Researcher: The target is a Fur family ferric uptake regulator from Lachnospiraceae: MTREYKSKYKAWMQAFFRDNPDRRYSAQEVFGRMSESGMKINLATVYRNLERLCDDEFLQGQKLPEEEEMYYRFLQPGMGCTEHLHLYCAKCGKVIHLNCEFMDEISHHLMKEHGFSIDCGESMLVGLCRECRAATERLKMRPAT

The starting design is a 63-residue minibinder: SPDARRYRELNAQLHDVFLELHDGMQGDGSMSEERRQELIAEAIQLLVEAREVYLRMEAARAQ

A model of the two together, with the target as the first chain:
């Protein structure tokens, strides 16, 4: 097995995550995307490369309380750690980076009046985006099985 | 656990509050300052409670 072989997987993953900065992916999903692109890779190798990219601070791995496995997302250069609080849509996987203006106001109040700060490095709020919530509301209004 | 359920509920409520703030700030600035401040105050209260619930959950795991 050559160094070019290992470098190819890492390079593919880097491009993939850089091109999808607003999404989270499990190792299973990354494996599926790599396989669809024609790469011959096994799941263990996917895990090893994802963990290496986390060690390099290229990705952040996070497992939310309701999740069965770790999910990975791109750590965009130039984002401060105070802007790491994100919204996650549990249905479509969309990730929204929260606006700094109101977050600064909230963070200032929390520290001043309550003596704590948000752990921005591991904070992700789970819910439904506007579009997915509208779709769910329509389904609840139907007689369904 | 009751605390895990409450933490999930708080997370979902926070998500919705922050989504409204985000959408109001990302649009043309149509959100009134009054509504903005209401949402910020709600977010702060939810964050304070979420921290309290989180700390109880951490204490339970340390046992």
């Amino acid at each position: 097995m050559t160094r070019e072989y290992k470098s190819k997987y890492k390079a593919w993953m880097q491009a993939f995550f850089r091109d999808n900065p607003d999404r989270r992916y499990s190792a299973q999903e990354v494996f599926g995307r790599m396989s669809e692109s024609g790469m011959k890779i096994n799941l263990a190798t996917v895990y090893r490369n994802l963990e290496r990219l986390c060690d390099d601070e290229f990705l952040q791995g996070q497992k939310l309380p309701e999740e069965e496995e770790m999910y990975y997302r791109f750590l965009q250069p130039g984002m401060g750690c105070t802007e790491h609080l994100h919204l996650y849509c549990a249905k479509c996987g969309k990730v929204i980076h929260l606006n700094c203006e109101f977050m600064d106001e909230i963070s200032h109040h929390l520290m001043k009046e309550h003596g704590f700060s948000i752990d921005c490095g591991e904070s992700m709020l789970v819910g439904l985006c506007r579009e997915c919530r509208a779709a769910t509301e329509r389904l609840k209004m139907r007689p369904a099985t | 656990s009751p605390d895990a359920r409450r933490y999930r509920e708080l997370n979902a409520q926070l998500h919705d509050v922050f989504l409204e703030l985000h959408d109001g700030m990302q649009g043309d600035g149509s959100m009134s300052e009054e509504r903005r401040q209401e949402l910020i105050a709600e977010a702060i209260q939810l964050l304070v409670e979420a921290r309290e619930v989180y700390l109880r959950m951490e204490a339970a795991r340390a046992q």

Where do they meet?

Modeller: Binder helix 1 lies against target strand residues L87 and L125 and reaches F102, R130 and R133. Helix 2 runs along the target's E105, I106, L110 and F116. Throughout, residues numbered above 63 are the target's and the rest the binder's. All structures and binding outcomes here are predictions, with no measurements behind them.

Researcher: Should I expect A43->W + I44->L to leave binding intact, or change it?

Modeller: Change it, much for the worse, by prediction. A43 grazes target I106, and I44 rests against I106 and H109. The mutant has no reliable docked arrangement. Tryptophan may be too bulky here, but either substitution could be responsible.

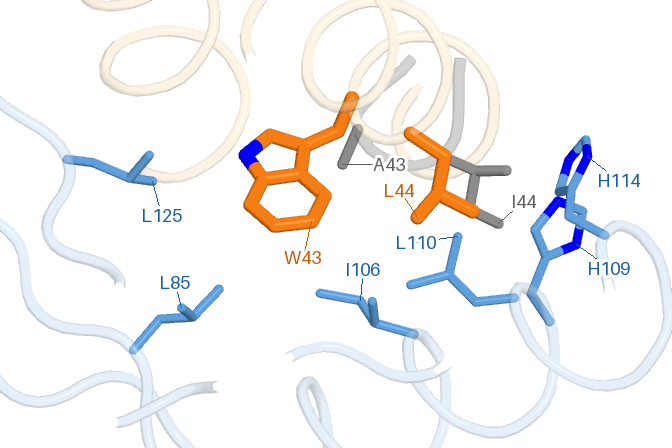
A43->W + I44->L near target I106 and H109, with old side chains gray, new ones orange and target residues blue. Dashes in these pictures mark polar contacts in a single prediction; only those that persist from model to model count as bonds in the text.

Researcher: True or false: compared with the running best, R36->H + L47->V changes binding very little.

Modeller: False; predicted binding deteriorates. Histidine, shorter and mostly neutral, loses R36's salt bridge to target E105. V47 keeps L110 and I118 and adds F116, so the lost charge pair seems the likelier cause.

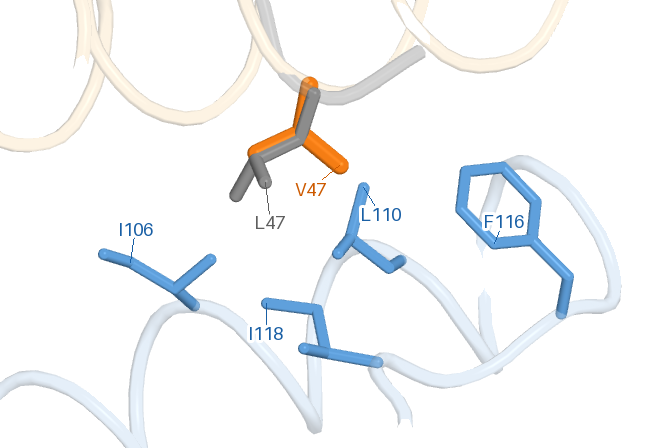
L47->V beside target L110, F116 and I118.

Researcher: Would you keep the A12->I + L19->I mutant or drop it?

Modeller: Drop it; modelled binding suffers. Position 12 only brushes target V126 either way. Isoleucine at 19 keeps L87 but loses C129, perhaps because it branches nearer the backbone, and binder D23 stops packing against R130.

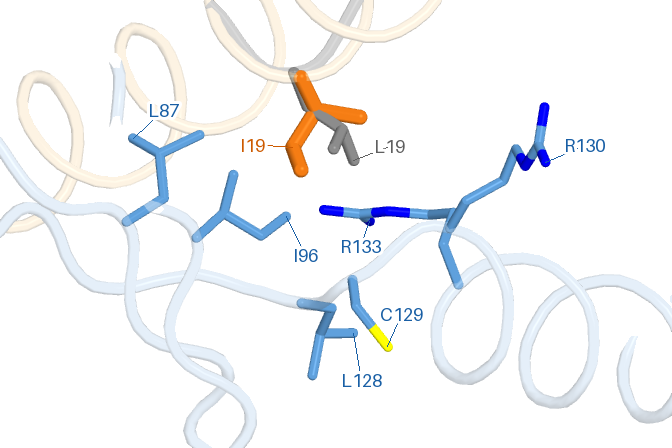
L19->I near target L87, C129 and R130.

Researcher: If you tried R8->Y + F18->V, what would you anticipate?

Modeller: A decline in predicted binding. Y8 makes fuller contact with target E66, but valine at 18 gives up L85, M103, I106 and L125. It is probably too small for that hydrophobic hollow.

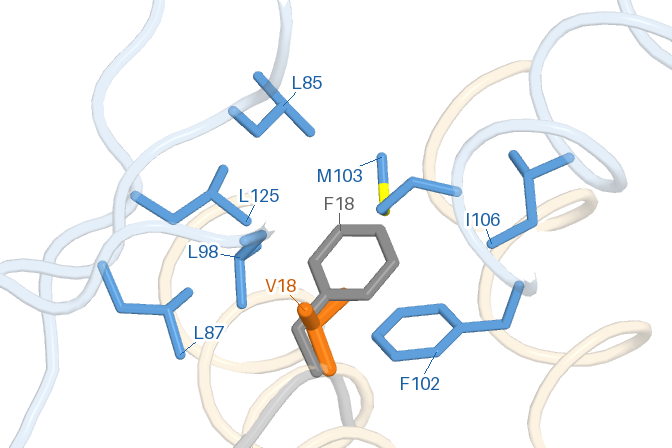
F18->V among target L85, L87, M103 and L125.

Researcher: Should I expect H15->F + D23->E to leave binding intact?

Modeller: Expect a change for the better; this becomes the running best. F15 covers the same target residues as histidine, L87 and L125 through L128, and E23 preserves the R130 salt bridge. A less polar ring may suit that surface, though the credit cannot be divided.

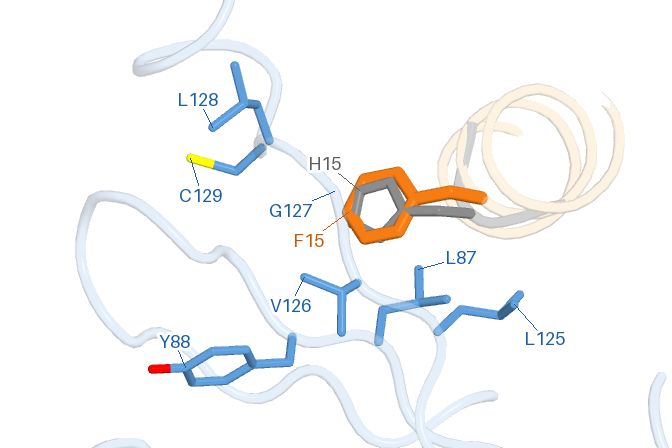
H15->F against target L87 and L125 through L128.

Researcher: True or false: F15->L + D16->L + F18->L + R36->W changes binding very little.

Modeller: False; computed binding deteriorates sharply. The leucines at 15 and 18 cover much less of the target than the rings do. L16 and W36 still touch it, but the salt bridges to R133 and E105 disappear, as does binder Q37's hydrogen bond to E105.

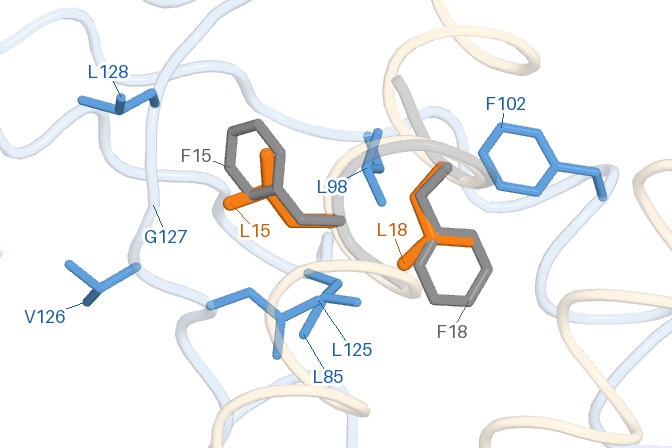
F15->L + F18->L near target L98, L125 and G127.

Researcher: Would you keep or drop F15->M + V48->A?

Modeller: Drop it; predicted binding suffers badly. Methionine loses target V126 and L128, while alanine keeps H114 but loses F116. Thinner hydrophobic packing on both helices is a plausible cause.

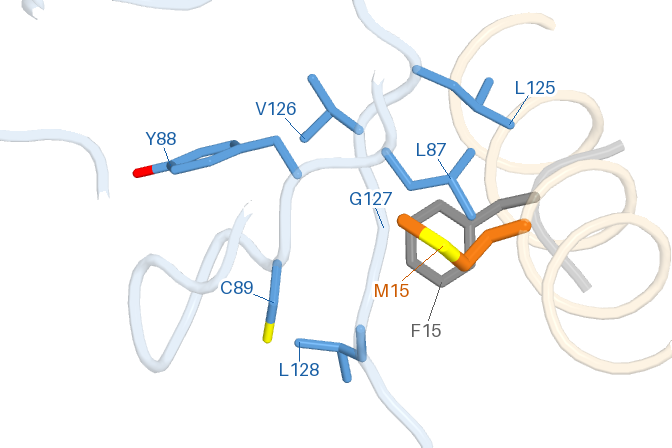
F15->M beside target L125, V126 and L128.

Researcher: What would you anticipate from F15->Y + L19->R + L21->E + M25->Q?

Modeller: A decline in modelled binding. Y15 retains the ring's contacts and adds target Y88, and E21 still meets F102. However, R19 leaves L87 and puts positive charge near R133, which may repel it, while Q25 loses methionine's contact with F102.

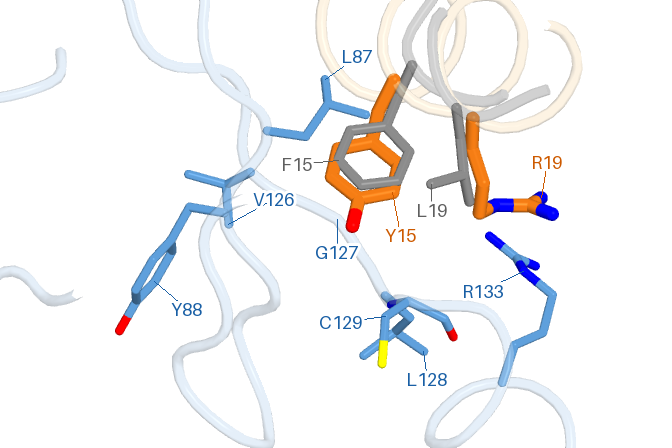
F15->Y + L19->R near target L87, Y88 and R133.

Researcher: Should I expect L19->E + A43->L + V48->L + R51->H to change binding?

Modeller: Yes, it is predicted to be far worse. No dependable complex emerges, so the new contacts are unknown. Glutamate may be costly where L19 meets target L87 and C129, but the other substitutions could disturb packing around I106 and F116.

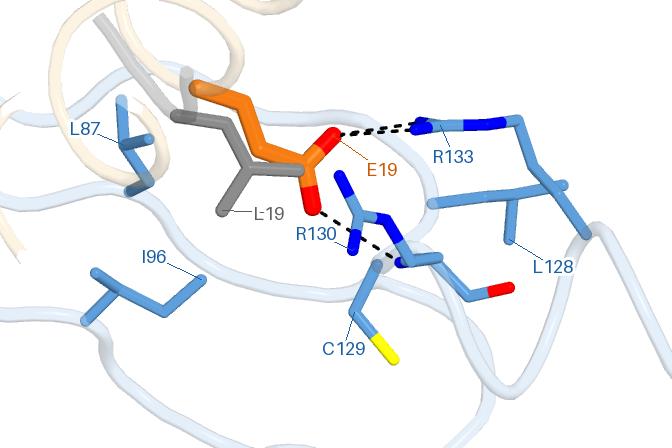
L19->E near target L87 and C129.

Researcher: True or false: Q45->A + Y54->R changes binding very little.

Modeller: False; predicted binding improves, and both substitutions join the running best. Position 45 has no persistent target contact before or after. Y54 has none either, and R54 merely skims target E122. These contacts don't explain the gain.

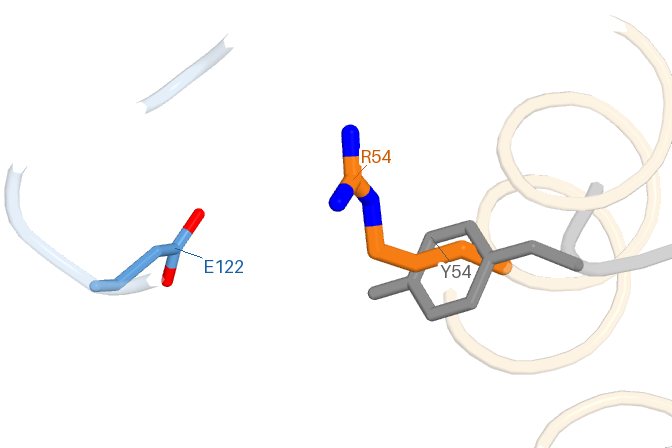
Y54->R with target E122.

Researcher: Keep or drop N11->L + F15->A + I44->L + R51->W?

Modeller: Drop it; computed binding suffers greatly, and the binder cannot be placed with confidence. In the running best, N11 meets target L125, I44 meets I106 and H109, and R51 meets F116. Removing F15's broadly packed ring is a likely contributor, though not an isolated one.

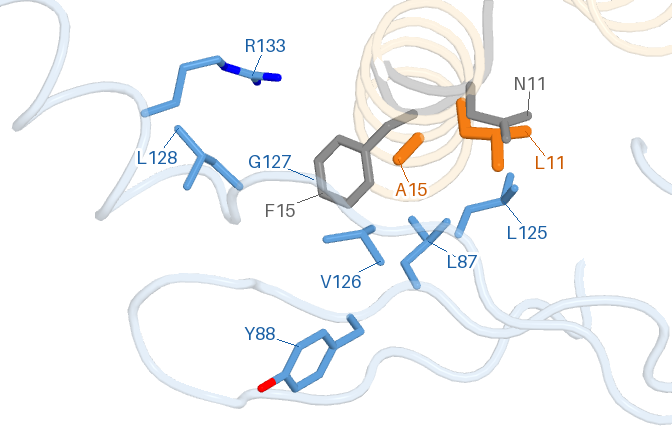
N11->L + F15->A near target L87, L125 and V126.

Researcher: If you tried D16->N + L21->G + M25->E + I40->V, what would you anticipate?

Modeller: An improvement in predicted binding, making this the running best. E25 trades methionine's packing against target F102 for hydrogen bonds to the backbone of E101 and F102, despite E101's like charge. G21 and binder F18 largely release F102, while V40, L39 and R36 close around it. N16 replaces the R133 salt bridge with a hydrogen bond. The backbone bonds and repacking may together outweigh the losses.

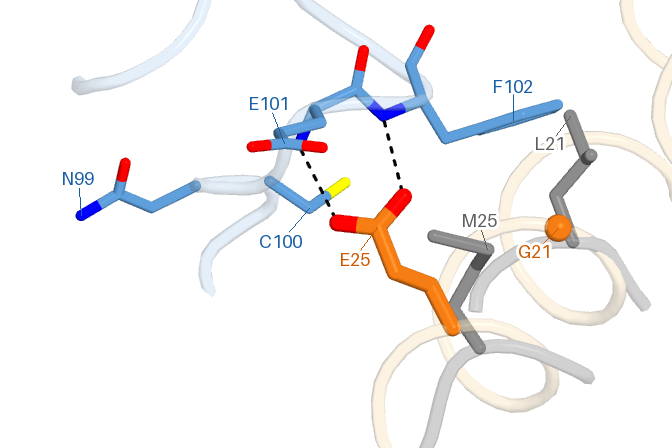
L21->G + M25->E beside target C100, E101 and F102.

Researcher: Should I expect F15->M + G21->L + V40->M + L47->M to leave binding intact?

Modeller: Expect a change for the worse. M15 again loses target V126 and L128. L21 regains F102, but binder R36 loses it, and H22 and E25 come away from C100. M40 and M47 keep the same partners, so the other substitutions look more suspect.

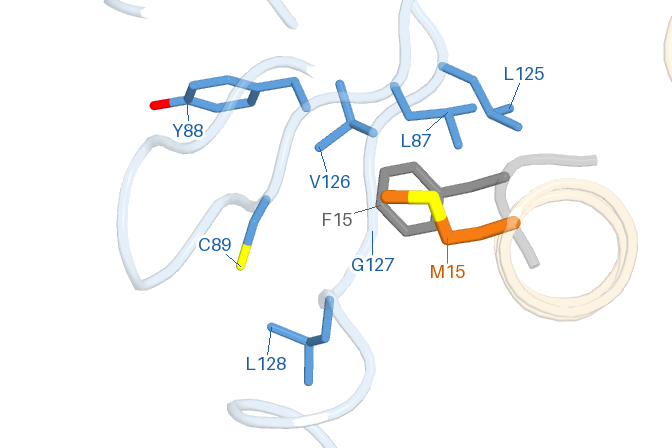
F15->M near target L87, V126 and L128.

Researcher: True or false: V17->Y + L39->F changes binding very little.

Modeller: False; modelled binding deteriorates steeply. Y17 loses valine's faint touch on target F102, while F39 stays against it. Elsewhere, binder N11 loses L125, F18 loses M103 and H22 loses C100, although L14 and I44 gain contacts. The larger rings may shift the binder, but the size of the drop is poorly explained.

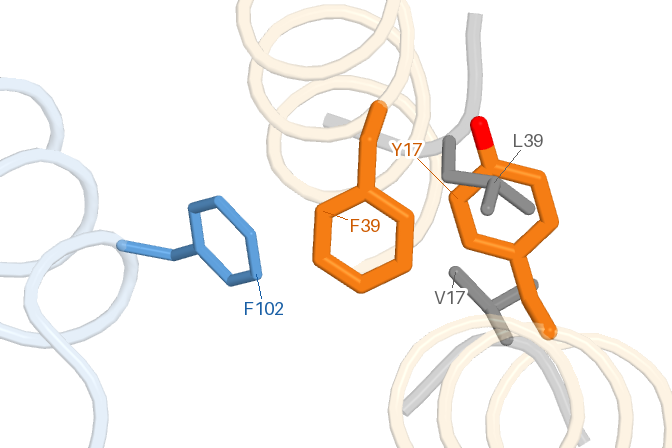
V17->Y + L39->F around target F102.

Researcher: Would you keep N16->E + G21->D + I44->Y + R51->I?

Modeller: Drop it; predicted binding suffers severely, with no trustworthy placement. Tyrosine might crowd target H109, where I44 sits. Acid near F102, or changes to the R133 and F116 contacts, could also contribute.

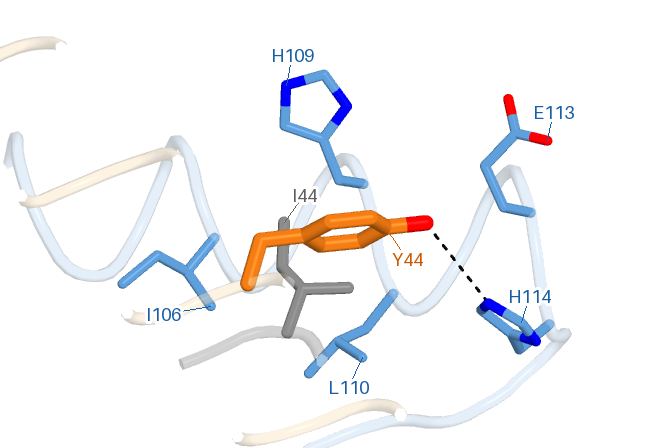
I44->Y near target I106, H109 and L110.

Researcher: What would you anticipate from F18->I + L19->Y + E25->Y + R51->K?

Modeller: A large decline in computed binding. Y19 gains a hydrogen bond to the target's R130 backbone, and K51 a salt bridge to D119. But I18 loses L85, I106 and L125, and Y25, though hydrogen-bonded to E101, lacks glutamate's backbone bonds. The gains apparently cannot compensate.

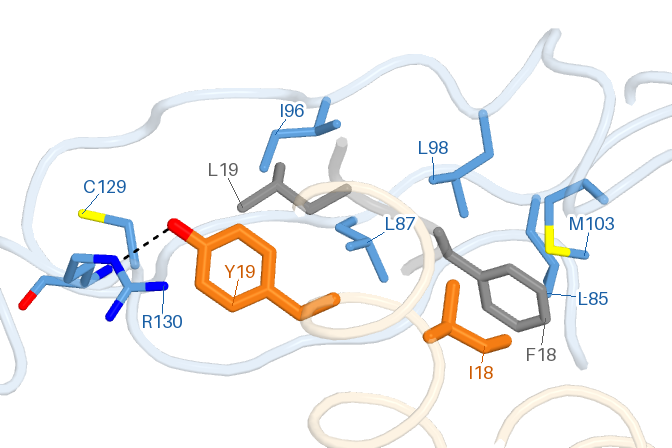
F18->I + L19->Y among target L85, L87, C129 and R130.

Researcher: Which design is best overall?

Modeller: The one carrying H15->F + D16->N + L21->G + D23->E + M25->E + I40->V + Q45->A + Y54->R, predicted to bind far better than the start, with a confidently modelled interface: SPDARRYRELNAQLFNVFLEGHEGEQGDGSMSEERRQELVAEAIALLVEAREVRLRMEAARAQ

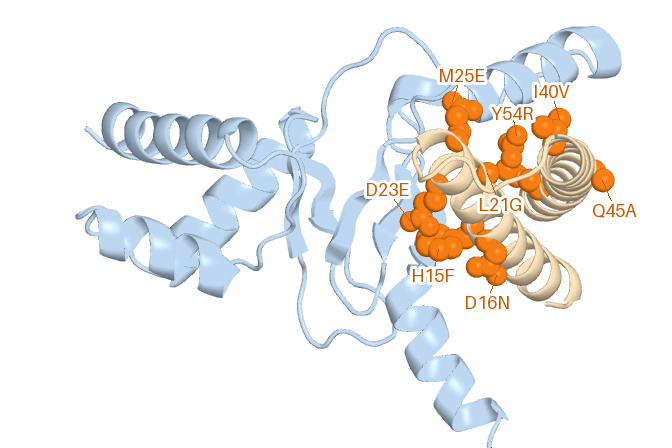
The final complex, with the target pale blue, the binder pale orange and side chains that differ from the start as orange spheres.

Researcher: What does this target want from a binder?

Modeller: The substitutions come in groups, so each preference is an inference. The predictions favor a hydrophobic center on helix 1: phenylalanine at 15 across target L125 through L128, phenylalanine at 18 in the hollow by L85 and I106, and leucine at 19 against L87 and C129. On helix 2, they favor modest aliphatic side chains at 39, 40, 43, 44, 47 and 48, along the target from F102 to I118.

Around that center, they favor matched polar groups: binder N16 with target R133, E23 with R130, E25 with the E101 and F102 backbone, and R36 and Q37 with E105. They disfavor mutants that remove the ring at 15 or 18, put charge at 19, replace R36, or add large aromatics at 17, 39, 43 or 44.